# Side-chain changes in a nanobody against a phage head-tail connector protein

The target is the phage gp6-like head-tail connector protein from Lactobacillaceae.

Target sequence: MAESLITDEMVAEFKAHMHITHSREDPYLRGLLETSAAAVMAITNDKALTDKRVVELVYQRARYAYNDQLEWFDANFQSMLMNLAIENYEGVPDQDNE

Starting nanobody (VHH), numbered sequentially along the chain: QVKLQQSGGGLVQPGGSLRLSCAASESISGINTMGWYRQAPGNQRELVATIASTGLKLYADSVKGRFTISRDNAKNTVYLQMNNLEPGDTAVYYCNLKEVDPRLGLDDYWGQGTQVTVSS

Predicted complex (target, then binder):
């Protein structure tokens, strides 16, 4: 886990969605993607970042953050976040914790 | 290393209210989500409500309008206010904390469970 979950391919794919053709902001964009992945994974219970729907939400969150509109992301994607949180759910311990 | 200590719960009549609490043993910094899941006998565990460190609250459809999740970051505690309880809310309720670091991955912590029984 010394390396980021955000790959160079993901940064390039995100730039394509944003229609960004220069590389001047690449470190900044990677940071937005890393922060957005952490937030979306924590909400959707996704541990691997391999579900394409989760990755799309990561890109959407990063796009909203890039445009200074992050407060709208939660409202616009709340139902999808909830559905993924349910689907990606892992088992809960059924025994008492001591 | 983070421990979640739950409290609250018990037996209540239909239409009644309960408040569940879950205190984390340490201050939780960074991006995280706390929440509540429940499991009734013979059923799969289901998500009840979560609250992200960013403020986003999510509720299962079955509890919307009746349950309210909140957190007090100074006390490292999450609460679930459960109003207008129904027999179908009977379950063991588990507190959960998810912390994600983009480089270290997901850490997942669970409380010990609290029984809630709604019966006349």
């Amino acid at each position: 886990m010394a390396e980021s979950l955000i790959t160079d391919e993901m940064v390039a794919e995100f730039k394509a969605h944003m229609h960004i053709t220069h590389s001047r902001e690449d470190p900044y964009l990677r940071g937005l993607l890393e922060t957005s992945a952490a937030a979306v994974m924590a909400i959707t219970n996704d541990k691997a970042l391999t579900d394409k729907r989760v990755v799309e939400l990561v890109y959407q969150r990063a796009r909203y953050a890039y445009n200074d509109q992050l407060e709208w992301f939660d409202a616009n994607f709340q139902s999808m976040l909830m559905n993924l949180a349910i689907e990606n759910y892992e088992g809960v311990p059924d025994q008492d914790n001591e | 290393q983070v421990k979640l200590q739950q409290s609250g719960g018990g037996l209540v009549q239909p239409g009644g209210s309960l408040r569940l609490s879950c205190a984390a043993s340490e201050s939780i910094s960074g991006i995280n989500t706390m929440g509540w899941y429940r499991q009734a006998p013979g059923n799969q565990r289901e998500l009840v409500a979560t609250i992200a460190s960013t403020g986003l609250k999510l509720y299962a459809d079955s509890v919307k309008g009746r349950f309210t999740i909140s957190r007090d970051n100074a006390k490292n505690t999450v609460y679930l206010q459960m109003n207008n309880l129904e027999p179908g809310d009977t379950a063991v309720y588990y507190c959960n904390l998810k912390e994600v670091d983009p480089r270290l991955g997901l850490d997942d912590y669970w409380g010990q469970g609290t029984q809630v029984t709604v019966s006349s």

All structures and outcomes described here are computed, and none rests on a measurement.

## CDR3 and CDR1

The first candidate changes the binder's Asp108 to Tyr. This CDR3 aspartate forms a salt bridge with target Lys47. The predicted outcome is a loss of binding relative to the template, meaning the best design so far. No reliable binding pose emerges, plausibly because a neutral ring cannot replace the charge pair. The starting design remains the template.

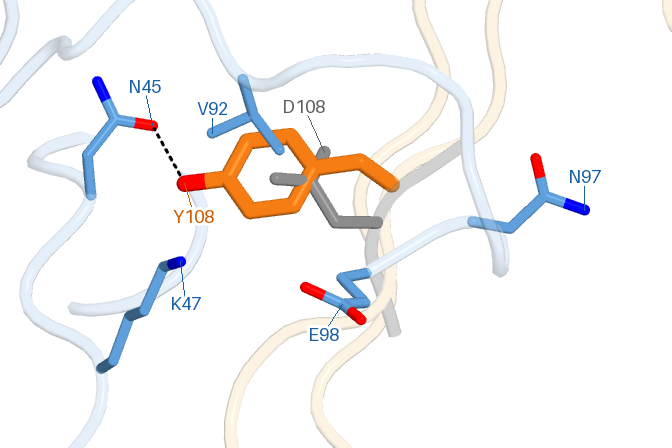
Asp108 to Tyr, with the old side chain in gray, the new one in orange, and target residues including Asn45, Lys47 and Val92 in blue. These views use one predicted model apiece and draw its polar contacts as dashes; the text goes by what most predictions agree on, which may be fewer bonds.

Arg103 to Gly removes a CDR3 side chain that only grazes the target's first four residues and Glu34. Applied to the template, this change is predicted to be detrimental to binding. The candidate cannot be placed on the target with confidence. Such light contacts explain little, although glycine may also make the loop too flexible.

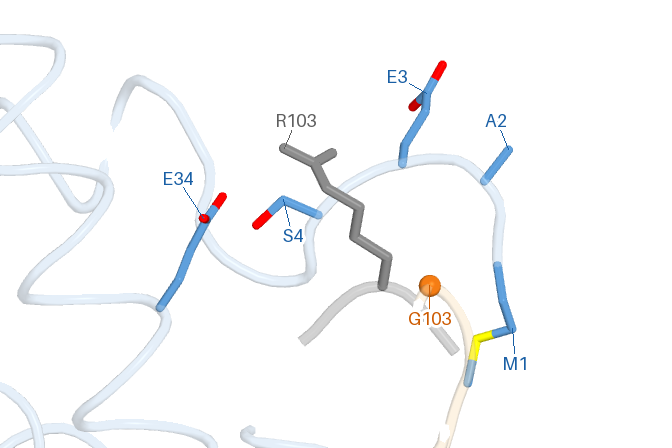
Arg103 to Gly, overlaid on the template's pose, with target Met1 through Ser4 and Glu34.

In CDR1, Thr33 to Arg replaces a residue that rests on target Ala42 and hydrogen bonds to its backbone. The predictions point to a large loss for binding, and no dependable pose is found. A long, charged side chain probably cannot fit where threonine sits so close to the helix.

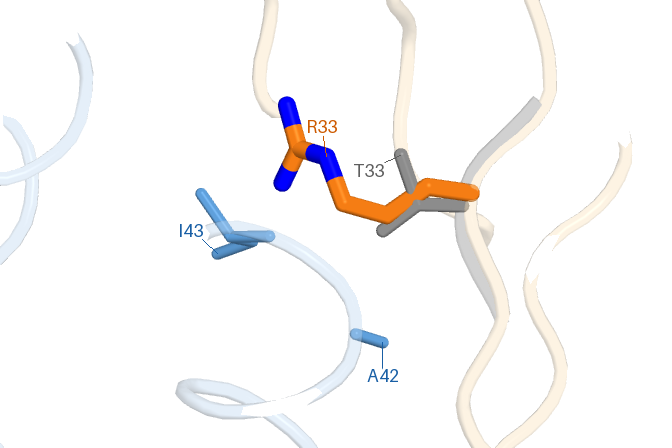
Thr33 to Arg, overlaid on the template's pose, with target Ala42 and Ile43.

## CDR2 and the margins of CDR3

Ala52 to Ser adds a hydroxyl to a CDR2 residue lying against target Ile43. Predicted binding stays about where it was. Serine keeps the same contact, suggesting that the site accepts another small residue but has little use for the hydroxyl. The template retains alanine.

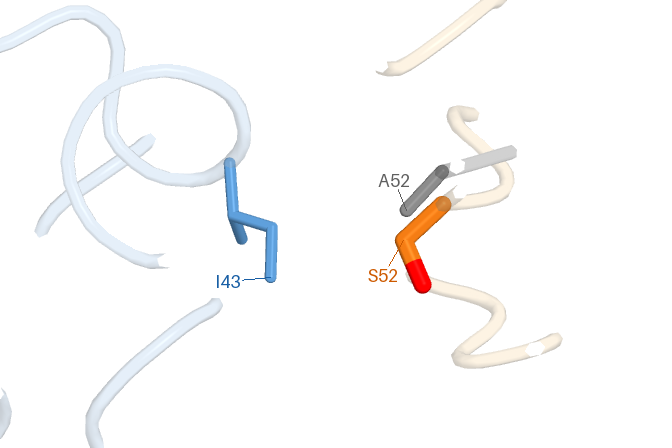
Ala52 to Ser, with target Ile43.

Gly105 to Leu adds a side chain at a CDR3 position that has no consistent contact with the target. The binder bearing it falls far below the template in predicted binding and has no trustworthy pose. Lost contacts cannot account for this; the loop may need glycine's backbone freedom, or may lack room for leucine.

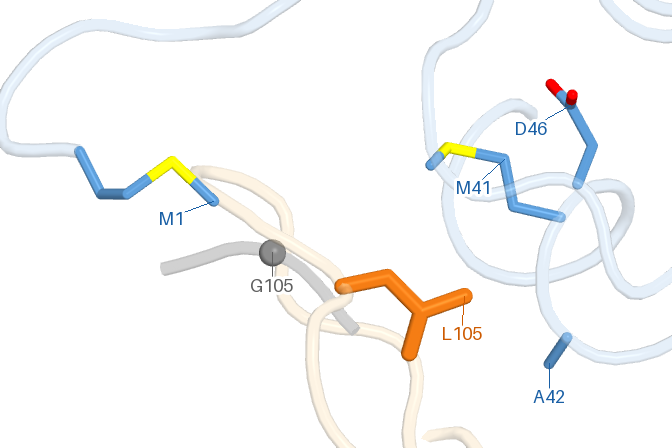
Gly105 to Leu, overlaid on the template's pose, with target Met1, Met41, Ala42 and Asp46.

Thr54 to Val exchanges a hydroxyl for a methyl group in CDR2, where threonine brushes target Arg61 and Asp74. The computed result is weaker engagement of the target. The pose is uncertain, but a purely nonpolar side chain is likely a poor match for these charged neighbors.

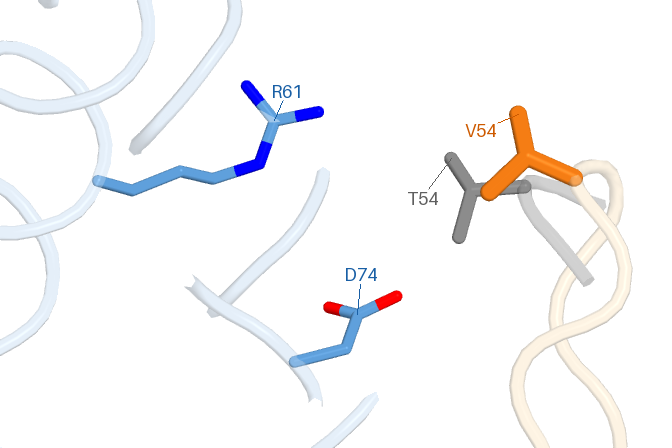
Thr54 to Val, overlaid on the template's pose, with target Arg61 and Asp74.

Tyr109 to Lys alters the end of CDR3, where tyrosine makes no lasting contact with the target. The change is predicted to be beneficial for binding. Lysine makes no lasting contact either, so direct interactions do not explain the gain. An effect on loop shape, or on long-range attraction to this acidic target, is possible. This candidate becomes the template.

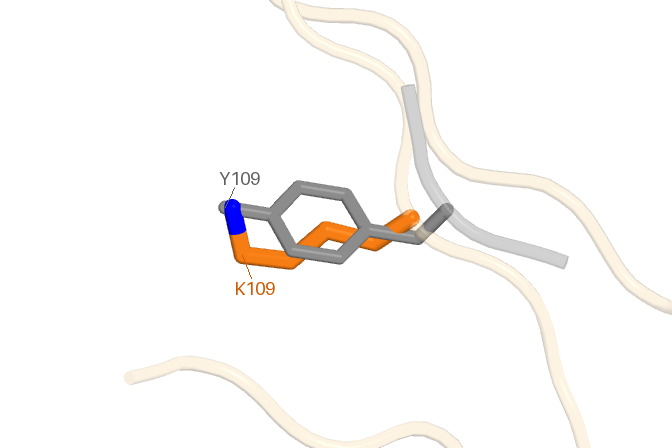
Tyr109 to Lys, with no target residue close enough to be drawn.

With Lys109 in place, Asp108 to Tyr is tested again, replacing the binder's salt-bridge partner for target Lys47. In the modelling, this amounts to a loss for binding. Tyrosine only skims target Lys47 and Asp96, which appears to be a poor exchange for the charge pair. Asp108 is kept.

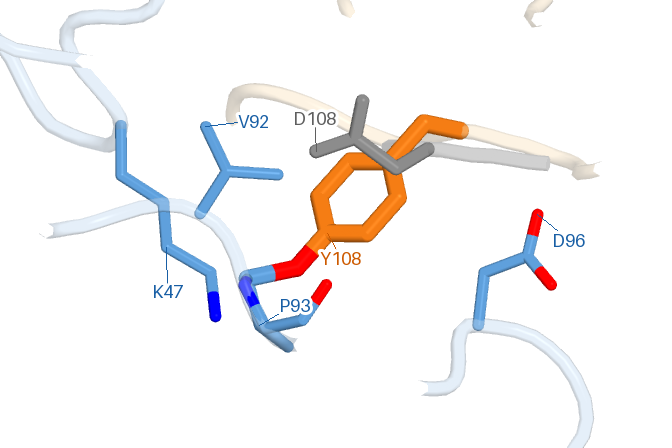
Asp108 to Tyr, with target Lys47, Val92, Pro93 and Asp96.

## CDR2 and CDR1 against the target helices

Leu58 to Met changes a CDR2 residue that sits against target Met82. Predicted binding drops sharply, and the candidate has no reliable pose. Since methionine is also hydrophobic and similar in size, the site seems to depend on leucine's branched, less flexible shape.

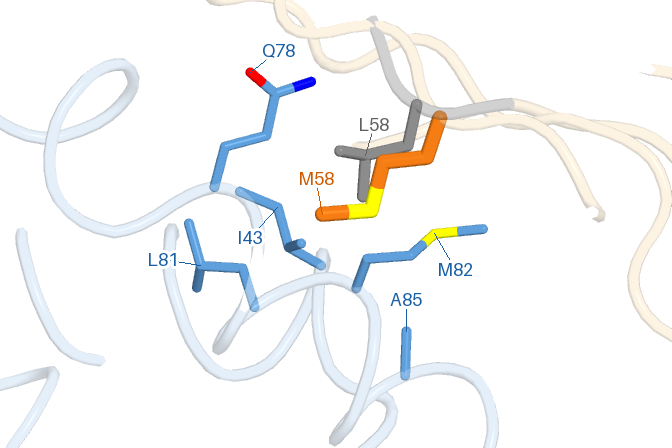
Leu58 to Met, with target Ile43, Gln78, Leu81, Met82 and Ala85.

Leu58 to Tyr brings an aromatic ring to the same contact with target Met82. This candidate is expected to underperform the template by a wide margin. Its placement is also unresolved. Together, the two replacements suggest a close fit that neither a flexible chain nor a larger ring reproduces, and Leu58 stays.

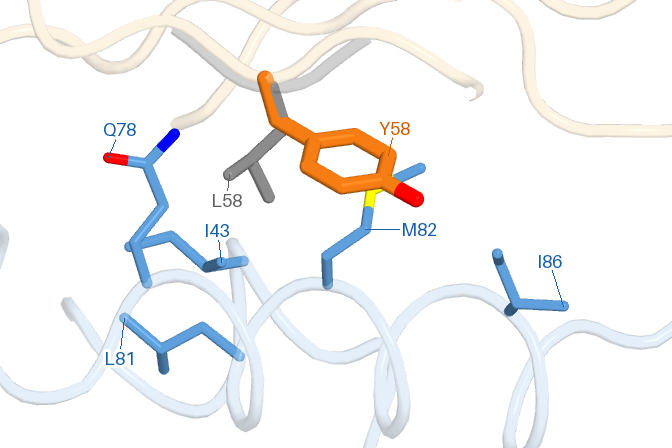
Leu58 to Tyr, overlaid on the template's pose, with target Ile43, Gln78, Leu81, Met82 and Ile86.

Ala52 to Ile enlarges the CDR2 side chain that meets target Ile43. The predicted outcome for target engagement is a loss. Isoleucine reaches target Ala39 as well as Ile43, and binder Thr33 gains a contact with Ile43, so the added contacts do not explain the result. Given that serine is tolerated, the likely requirement is a small residue that lets the binder sit close to the helix.

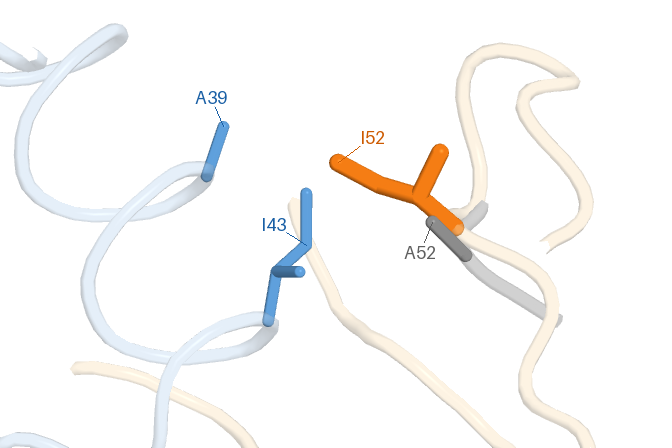
Ala52 to Ile, with target Ala39 and Ile43.

Ile31 to Tyr changes the CDR1 residue covering target Thr35, Ala38 and Ala39. On this template, the change is predicted to be detrimental to binding. Tyrosine keeps those contacts and adds a hydrogen bond to target Arg61, so the cause is not evident from the contacts. A compact aliphatic group may suit this patch of small helical residues better than a ring does.

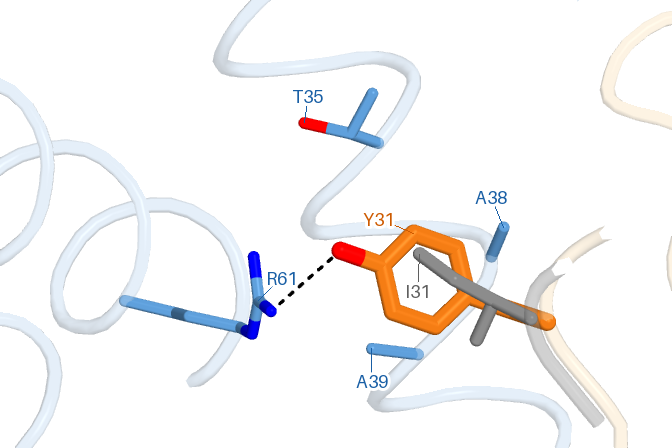
Ile31 to Tyr, with target Thr35, Ala38, Ala39 and Arg61.

## The target's N-terminal segment and the Asp74 region

Pro102 to Tyr replaces a CDR3 residue whose backbone hydrogen bonds to the backbone of target Leu5. The calculations indicate a large loss for binding, with no credible pose. The bulky ring may prevent the two backbones from approaching closely enough to pair.

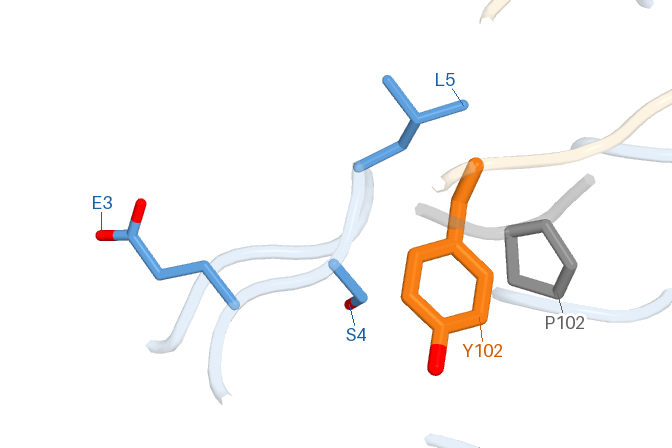
Pro102 to Tyr, overlaid on the template's pose, with target Glu3, Ser4 and Leu5.

Pro102 to Val places a small branched residue at the same backbone link to target Leu5. Predicted binding goes up. Valine preserves the hydrogen bond and lies against target Glu34, a contact that proline makes in the starting design but not in the Lys109 template. The position therefore appears to need a compact side chain rather than the proline ring itself. Val102 joins Lys109 in the template.

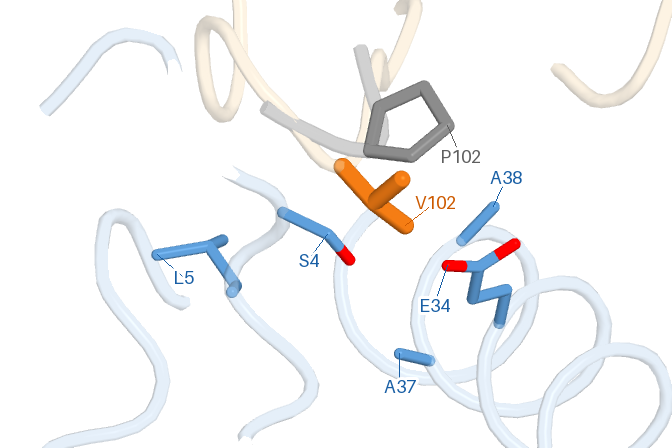
Pro102 to Val, with target Ser4, Leu5, Glu34, Ala37 and Ala38.

Leu56 to His changes a CDR2 residue nestled among target Ile43, Asp74 and Gln78. The binder bearing it is predicted to perform far worse than the template. No convincing pose is obtained. A flat, polar ring probably cannot substitute for leucine's nonpolar packing between these helices.

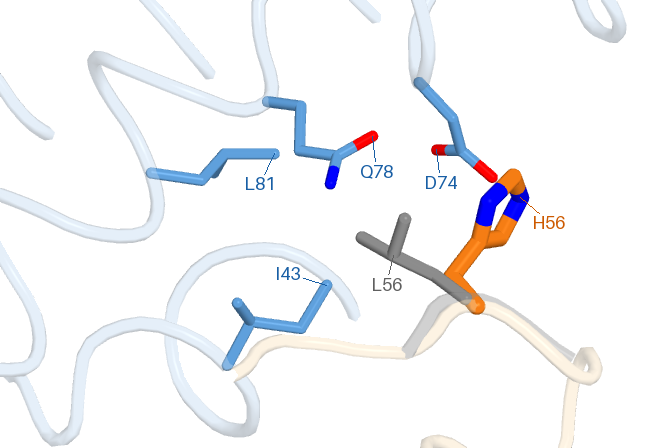
Leu56 to His, overlaid on the template's pose, with target Ile43, Asp74, Gln78 and Leu81.

Leu56 to Lys introduces a positive charge where leucine meets target Ile43, Asp74 and Gln78. The computed outcome is a large loss of binding, again without a dependable pose. Although Asp74 offers an opposite charge nearby, both replacements suggest that this site favors a hydrophobic residue, perhaps because partly burying a polar group is costly. Leu56 is retained.

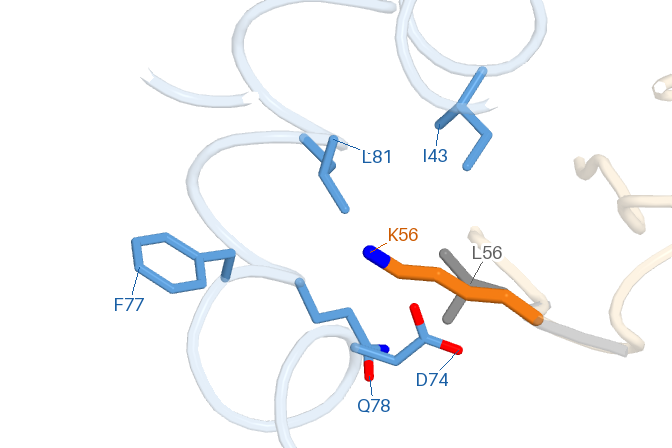
Leu56 to Lys, overlaid on the template's pose, with target Ile43, Asp74, Phe77, Gln78 and Leu81.

Arg103 to Gly is now applied to the Val102 template, in which this CDR3 arginine lies along target Ala2, Glu3 and Ser4. The change is predicted to be highly detrimental to binding, and the pose is undetermined. The penalty exceeds that in the starting design, possibly because arginine now has firmer contacts to lose.

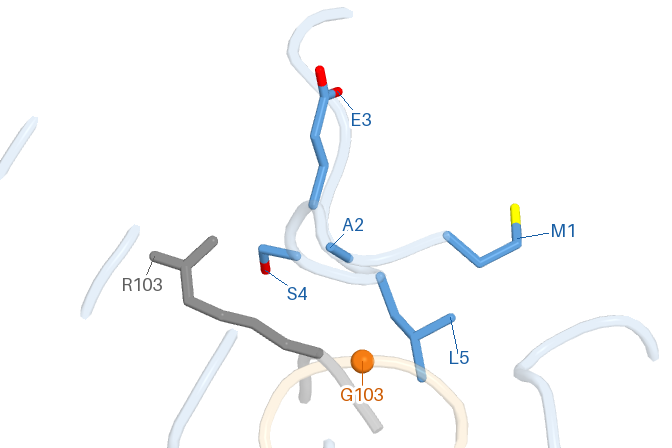
Arg103 to Gly, overlaid on the template's pose, with target Met1 through Leu5.

Thr54 to Ser removes a methyl group from a CDR2 residue that, in this template, has only a glancing contact with target Arg61. The modelling shows a gain for binding. Serine hydrogen bonds to target Asp74. Elsewhere, binder Arg103 gains a hydrogen bond to the backbone of target Ala2 and loses its contact with Ser4. Considered alongside the loss with valine, this suggests that the hydroxyl is useful and is more easily positioned without the methyl group. Ser54 is carried forward.

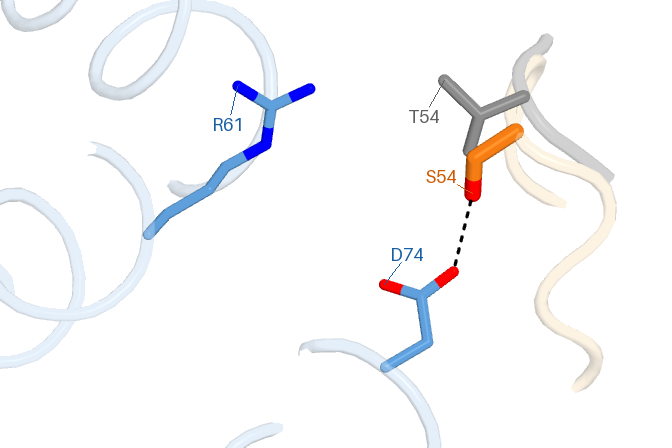
Thr54 to Ser, with target Arg61 and Asp74.

## The target's Lys47 loop

Asp108 to Tyr is applied to the Ser54 template, where the CDR3 aspartate still pairs with target Lys47. Expected binding goes down. Tyrosine now settles against target Val92 and Gln95, but this packing apparently does not compensate for the salt bridge. The same change is unfavorable in three templates, which supports a role for the charge pair, and Asp108 stays.

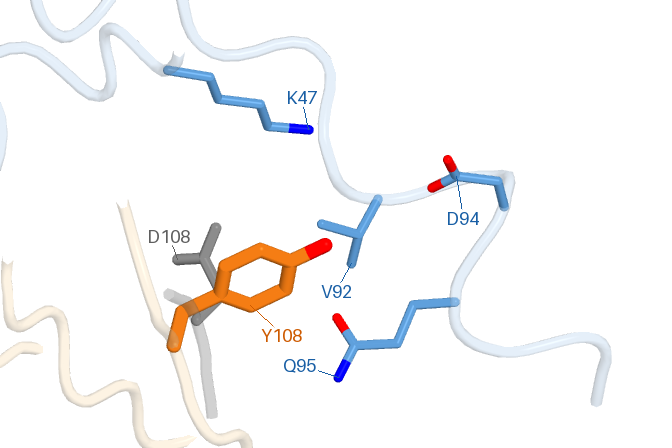
Asp108 to Tyr, with target Lys47, Val92, Asp94 and Gln95.

## The interface as a whole

The best design combines Tyr109 to Lys, Pro102 to Val and Thr54 to Ser. It is predicted to bind far better than the starting nanobody, although confidence in its modelled interface is only moderate.

Final sequence: QVKLQQSGGGLVQPGGSLRLSCAASESISGINTMGWYRQAPGNQRELVATIASSGLKLYADSVKGRFTISRDNAKNTVYLQMNNLEPGDTAVYYCNLKEVDVRLGLDDKWGQGTQVTVSS

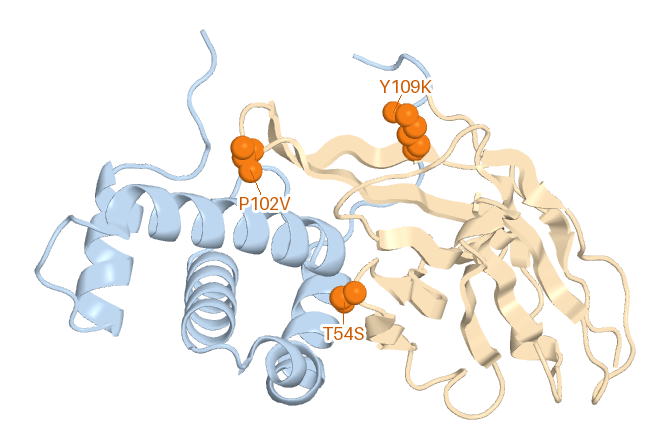
The whole final complex, with the target in pale blue, the binder in pale orange and the side chains that differ from the start as orange spheres.

Against the target's helices, the predictions favor closely fitting aliphatic side chains: binder Ile31 on target Thr35, Ala38 and Ala39, Leu56 beside target Asp74 and Gln78, and Leu58 on target Met82. They favor small residues nearby, with binder Thr33 bonding to the backbone of target Ala42, alanine or serine at position 52 against target Ile43, and Ser54 offering a hydroxyl to target Asp74.

In CDR3, the favored arrangement has a compact Val102 pairing its backbone with target Leu5, Arg103 along the target's N-terminus, glycine at position 105, and an acidic residue at position 108 facing target Lys47. Lysine is preferred to tyrosine at position 109 despite lacking a stable contact. Binder Lys98, Val100 and Leu106 also meet the target between Ala38 and Lys47, while framework Tyr37, Arg45 and Leu47 together cover target Ala85, Tyr89 and Val92; no candidate tests these positions.

The predictions argue against bulky replacements at binder positions 31, 33, 52, 102 and 105, histidine or lysine at 56, and even a conservative methionine at 58. They also disfavor removing the hydroxyl at 54 or the side chain at 103, and trading the salt bridge at 108 for aromatic packing. On this surface, side chains matched in size and polarity are predicted to serve better than larger ones that merely reach more of the target.